Researcher: The target is a PF11155 domain protein from Clostridium: MQYYYGEQNIYRALDEAEFWKNQEAEHTTVIILTTPGLEQEYVDKLHQFELEFRRLHSELVLLIESVTRSKFALTRDLKAGMISLIKECIQSSQMFVIFLQELLQNSSAVRNSQPSQTVINHIIRESQYFIGIDQLILS

The starting design is an 80-residue minibinder: MTSLERLEKLIEAFKENFPEDYARLDPDVGAEGILKFLSDDDLSVMEATASSDDPGDRAIFHFLFMTAYAAAKLEWLANQ

Predicted complex (target, then binder):
């Protein structure tokens, strides 16, 4: 949905989720690219997050298309589905932030690379920005 | 030097190093909007990597700039 929204509205929450799931999927790859020698257990977990983010992004794209085709006529069931998917997206970003904080604390490769720490901290702030916007809209 | 002045120099470095990407940036997304998504540590790492020929450094500079720009563009669109 590419239209300008007013204050707090569920369509913005859906658009934010779609944008940020796409960004977060790319962020998993960027962390691997920018952290030489990242331990395989963390690489594997980043791939798992990437798959989850891409799945959620695909579901968001399909839902946005459905809402657009319905000309924004929100049935009770469609609205409940939108809220459920947005909550799932928030939870996945919260889990990602927790994992990235563990990565900062526990990975020798990350601890030995100031640029990697900066990249990972930047990614955390972006995921927290998304979490904050969508939690506020759903509150 | 203010953070905004630091970023303005980094925008010129981005233009020099990634001219095709620079040409695609929306000019309505200004430096103040981009700066909102960059910490002081981000700016320091970007400054350290902006002129490097190392592919990893180039990837870091490109990522930090483009991800902050993308977030700024989304916020700008949301507020129109």

Where do they meet?

Modeller: On a helical face of the target, with hydrophobic residues such as Phe19, Trp20, Val30 and Val119 alongside the polar His122, Arg125 and Glu126. The binder's fifth helix supplies most of the contacts, with help from residues 37 to 45. All the structures and binding outcomes here are computed, not measured.

Researcher: With the starting design as the running best, true or false: arginine in place of the binder's Lys9 would improve binding.

Modeller: False, the prediction is a tie. Both residues are positive, and neither keeps a contact with the target from this spot in the first helix.

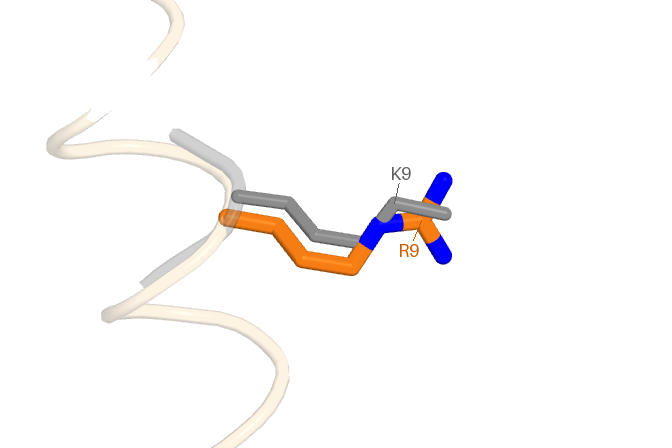
Arginine replacing Lys9, with no target residue near enough to draw; close-ups show old side chains gray, new ones orange and target residues blue. These views use one predicted model apiece and draw its polar contacts as dashes; only those that persist from model to model count as bonds in the text.

Researcher: Is the mutant with tryptophan in place of Val45 better, worse or the same?

Modeller: Far worse, as modelled. Valine, in the fourth helix, rests against the target's Pro115 and Thr118. Tryptophan also reaches Val119, but the binder shifts. Despite new contacts elsewhere, its Phe37 loses a backbone hydrogen bond to the target's His122, and its Asp42 a salt bridge to Arg125. The ring is probably too bulky.

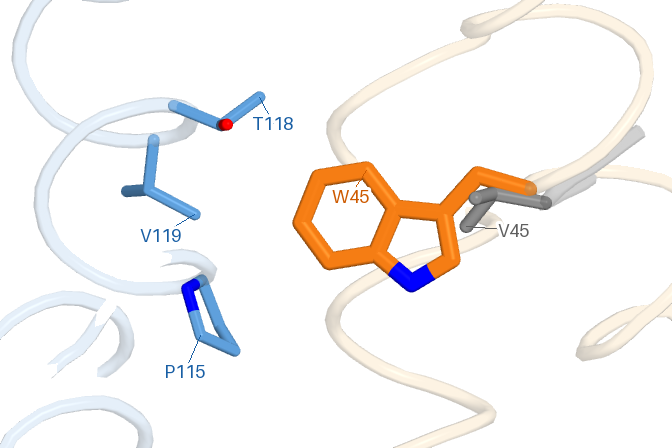
Tryptophan replacing Val45 near the target's Pro115, Thr118 and Val119, with the old binder laid onto the new pose.

Researcher: Imagine glycine in place of Asp41. How would affinity compare?

Modeller: Predicted affinity is much lower. Either residue only grazes the target's Thr118, but the hydrogen bond from the binder's Phe37 to His122 disappears. Glycine's flexibility may unsettle the fourth helix.

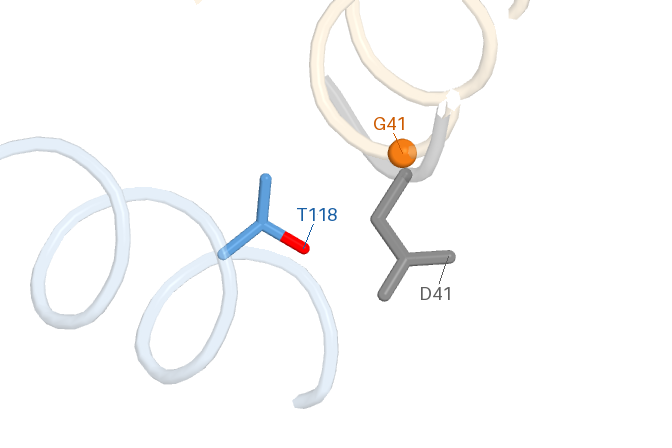
Glycine replacing Asp41, beside the target's Thr118.

Researcher: Would the binder do better or worse with asparagine in place of Gln80?

Modeller: Neither, predicted binding is similar. The terminal glutamine only brushes the target's Tyr4, so the shorter amide gives up little by losing touch.

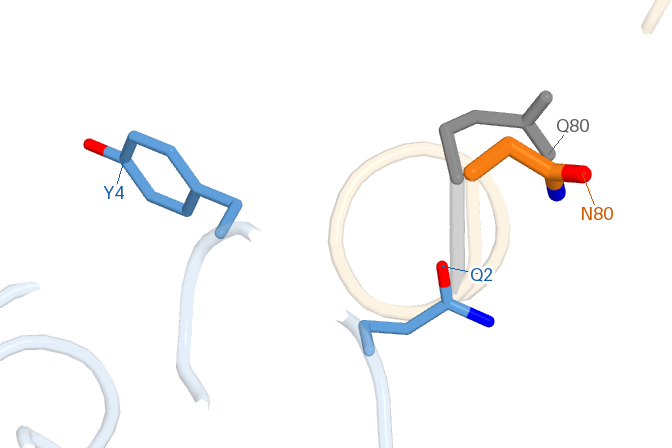
Asparagine replacing Gln80, with the target's Gln2 and Tyr4.

Researcher: Consider valine in place of Leu74. Does it raise, lower or preserve binding?

Modeller: It raises predicted binding, and this mutant becomes the running best. Leucine, in the fifth helix, lies against the target's Glu16 and Phe19, while valine keeps only Phe19. Perhaps it helps to retain the aromatic contact without pressing a greasy group against a charged one.

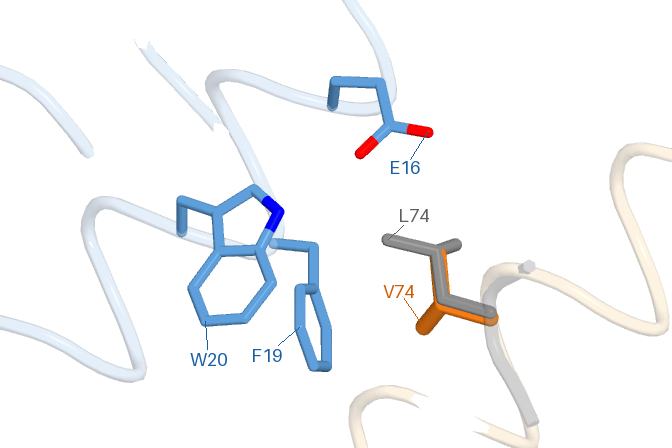
Valine replacing Leu74, with the target's Glu16, Phe19 and Trp20.

Researcher: Weaker or stronger: that design with valine in place of Asn79?

Modeller: Neither, by prediction. At this end of the fifth helix, neither side chain holds a lasting contact with the target.

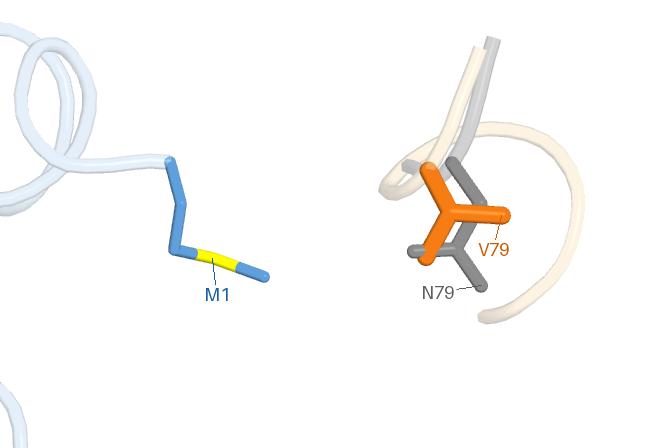
Valine replacing Asn79, with the target's Met1.

Researcher: True or false: asparagine in place of Asp41 would outperform the running best.

Modeller: False, it is expected to do far worse. Aspartate hardly touches the target's Thr118, yet swapping it for a neutral amide leaves the binder with no reliable placement. That faint contact doesn't explain the drop.

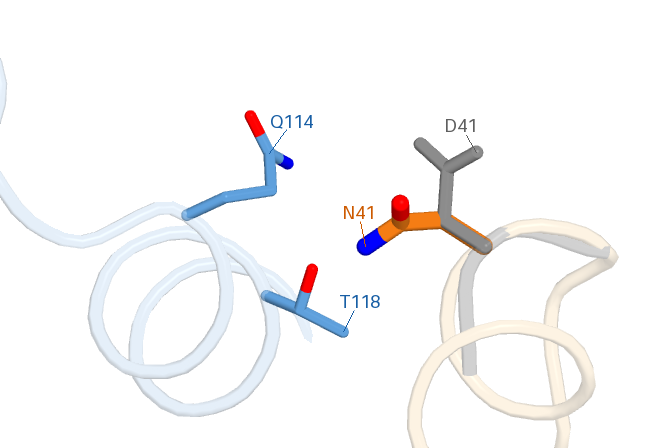
Asparagine replacing Asp41, laid onto the earlier pose, with the target's Gln114 and Thr118.

Researcher: Is methionine in place of Asp42 better, worse or the same?

Modeller: Much worse in the prediction. This fourth-helix aspartate nestles against the target's His122, hydrogen-bonds to it and forms a salt bridge with Arg125. Methionine cannot supply that polar chemistry, which likely explains why no dependable binding arrangement emerges.

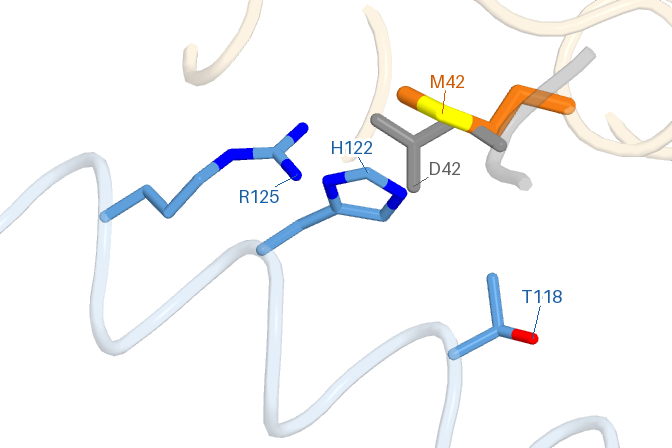
Methionine replacing Asp42, with the target's Thr118, His122 and Arg125.

Researcher: Suppose the only replacement is tryptophan in place of Phe63. How would affinity compare?

Modeller: Computed affinity is lower. Phenylalanine reaches from the fifth helix into the target's His27, Val30, Val119 and Ile123. Tryptophan keeps these and adds His122, but the binder's Ile60 comes away from the target's Thr34. The larger ring may prop the helix away.

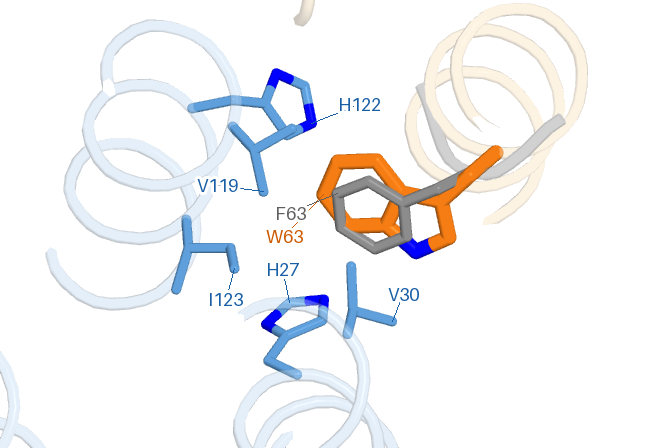
Tryptophan replacing Phe63, among the target's His27, Val30, Val119, His122 and Ile123.

Researcher: Would binding be better or worse with arginine in place of Thr67?

Modeller: Far worse, the prediction says. Threonine, one helical turn on, hydrogen-bonds to the target's His27 and Glu126 and sits against His122 and Glu126. With arginine, the binder's position becomes uncertain. Its charge might suit Glu126, but there is probably too little room.

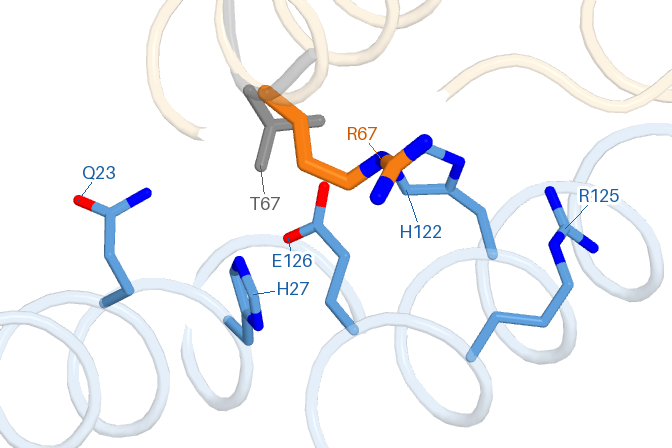
Arginine replacing Thr67, laid onto the earlier pose, with the target's Gln23, His27, His122, Arg125 and Glu126.

Researcher: Consider tyrosine in place of Phe63. What does it do to binding?

Modeller: It lowers predicted binding. Tyrosine keeps phenylalanine's contacts, touches the target's His122 and hydrogen-bonds to His27, while the binder's Val45 picks up Pro115. Those gains don't explain a loss. As with tryptophan, a larger, more polar ring may fit this mostly hydrophobic patch less well.

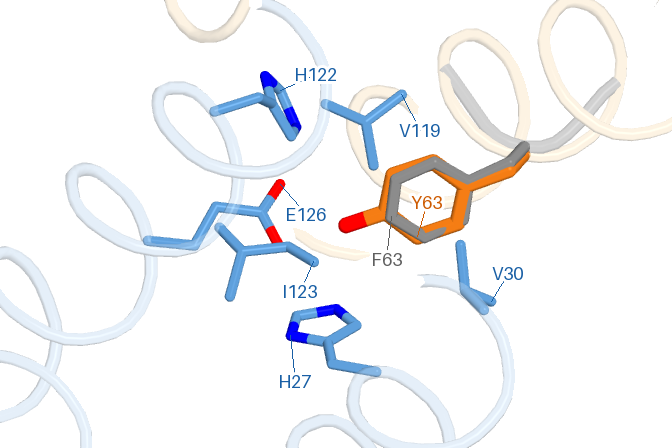
Tyrosine replacing Phe63, with the target's His27, Val30, Val119, His122, Ile123 and Glu126.

Researcher: Weaker or stronger with glutamate in place of Ala71?

Modeller: Much weaker, as computed. Alanine, in the fifth helix, lies against the target's Trp20, whereas glutamate ends up near the target's Glu126, where like charges presumably repel. Although Val45 gains Pro115, the binder's Ser39 and Glu75 lose hydrogen bonds to Arg125 and Tyr129 respectively, and its Ala70 leaves Phe19.

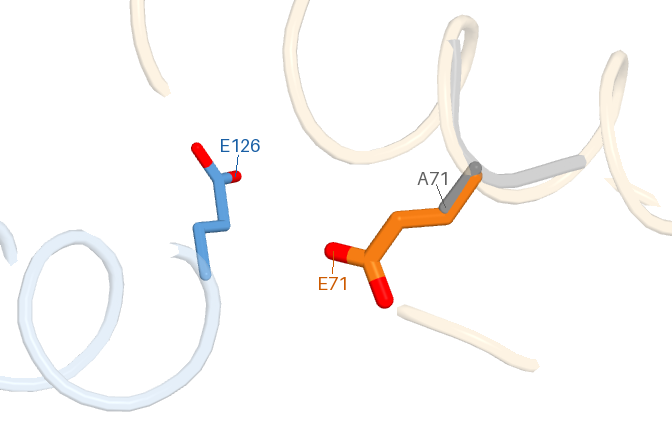
Glutamate replacing Ala71 near the target's Glu126, with the old binder laid onto the new pose.

Researcher: True or false: asparagine in place of Gln80 would beat the running best now that it carries Val74.

Modeller: False, the two are predicted to tie. In this design, neither terminal residue stays in contact with the target.

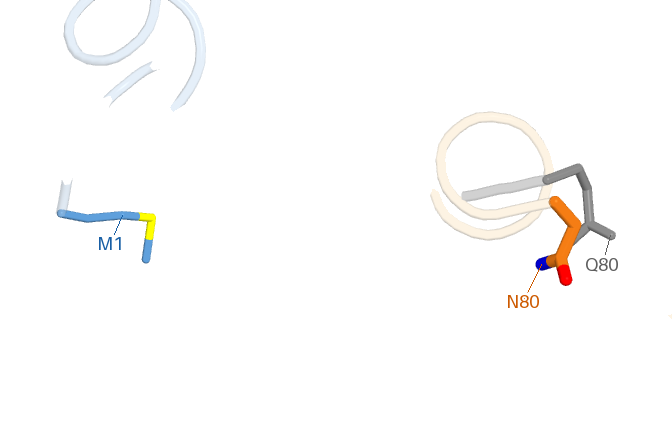
Asparagine replacing Gln80, with the target's Met1.

Researcher: Is serine in place of Thr67 better, worse or the same?

Modeller: Better, by prediction, so Ser67 joins Val74 in the running best. Serine keeps the hydrogen bond to the target's Glu126 and trades the one to His27 for one to His122, without threonine's close packing. Shedding the methyl group may let the hydroxyl settle more comfortably.

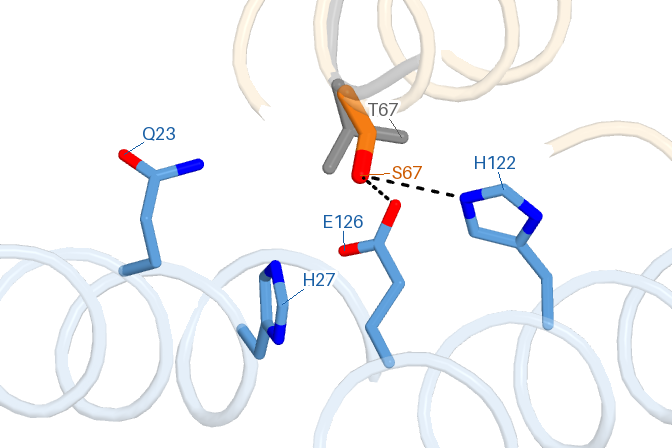
Serine replacing Thr67, with the target's Gln23, His27, His122 and Glu126.

Researcher: Imagine that design with valine in place of Ala59. How would affinity compare?

Modeller: Modelled affinity is roughly unchanged. Alanine, in the fifth helix, touches the target's Leu33, while valine only skims Thr34, and the binder's Ala78 loses the target's Arg12. These contacts may be too peripheral to matter much.

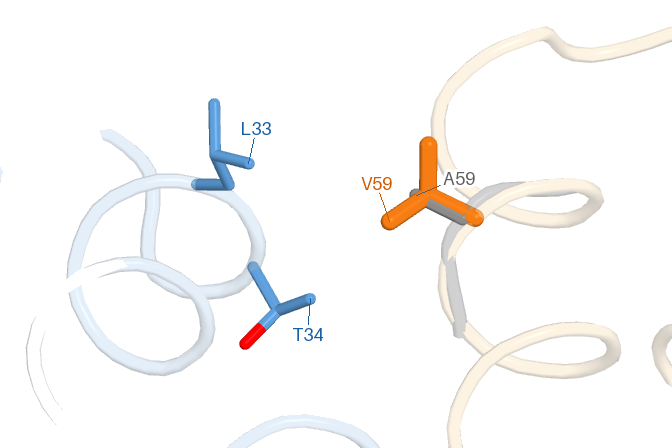
Valine replacing Ala59, with the target's Leu33 and Thr34.

Researcher: Would histidine in place of Ser67 bind better or worse?

Modeller: Worse, in the prediction. Histidine hydrogen-bonds to the target's Gln23 and His27, giving up serine's bonds to His122 and Glu126. Taken with arginine and threonine, this suggests that the spot suits a small hydroxyl side chain.

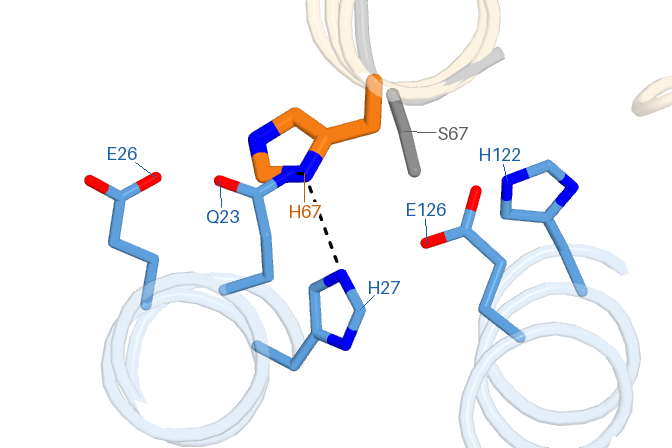
Histidine replacing Ser67, with the target's Gln23, Glu26, His27, His122 and Glu126.

Researcher: Consider alanine in place of Asp41. Does it raise, lower or preserve binding?

Modeller: It preserves predicted binding. Like aspartate, alanine scarcely meets the target's Thr118, so the charge seems dispensable in this design. Glycine and asparagine favor helices less than alanine does, which might explain their losses, but those mutants also lack Ser67.

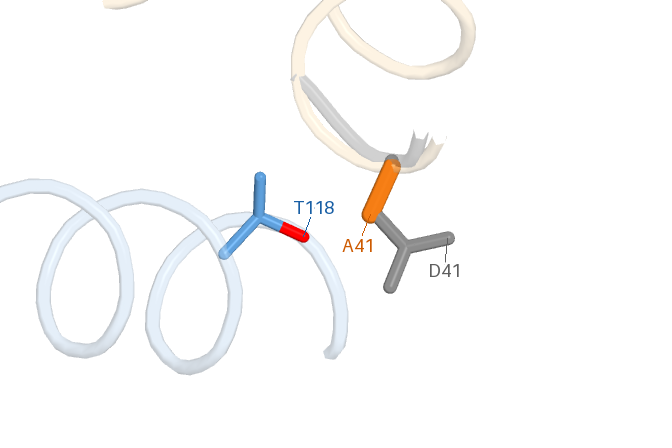
Alanine replacing Asp41, beside the target's Thr118.

Researcher: Which design is best overall?

Modeller: The one with valine in place of Leu74 and serine in place of Thr67, confidently placed on the target and predicted to bind far better than the start: MTSLERLEKLIEAFKENFPEDYARLDPDVGAEGILKFLSDDDLSVMEATASSDDPGDRAIFHFLFMSAYAAAKVEWLANQ

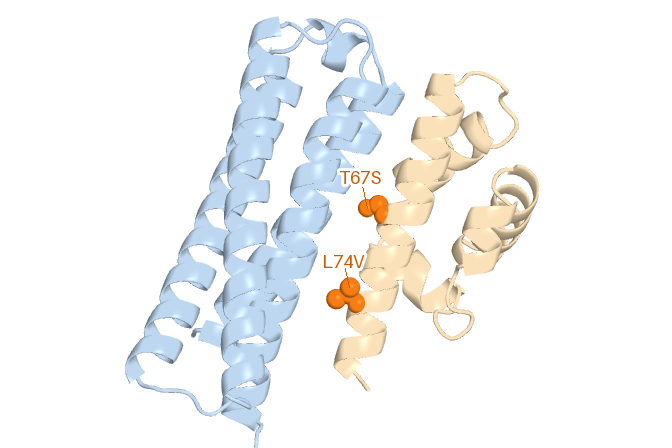
The final complex, with the target pale blue, the binder pale orange and the changed side chains, Ser67 and Val74, as orange spheres.

Researcher: So what does this target want from a binder?

Modeller: The predictions favor a close fit over added bulk. On the binder, they favor phenylalanine at 63 for the patch around the target's Val30, Val119 and Ile123, serine at 67 for His122 and Glu126, and aspartate at 42 for His122 and Arg125. Compact hydrophobic side chains suit the flanks: valine at 45 against Pro115 and Thr118, alanine at 71 against Trp20, and valine at 74 against Phe19.

They disfavor larger side chains at 45, 63 and 67, methionine at 42, a negative charge at 71, and glycine or asparagine at 41. The replacements at 9, 59, 79 and 80 make little predicted difference.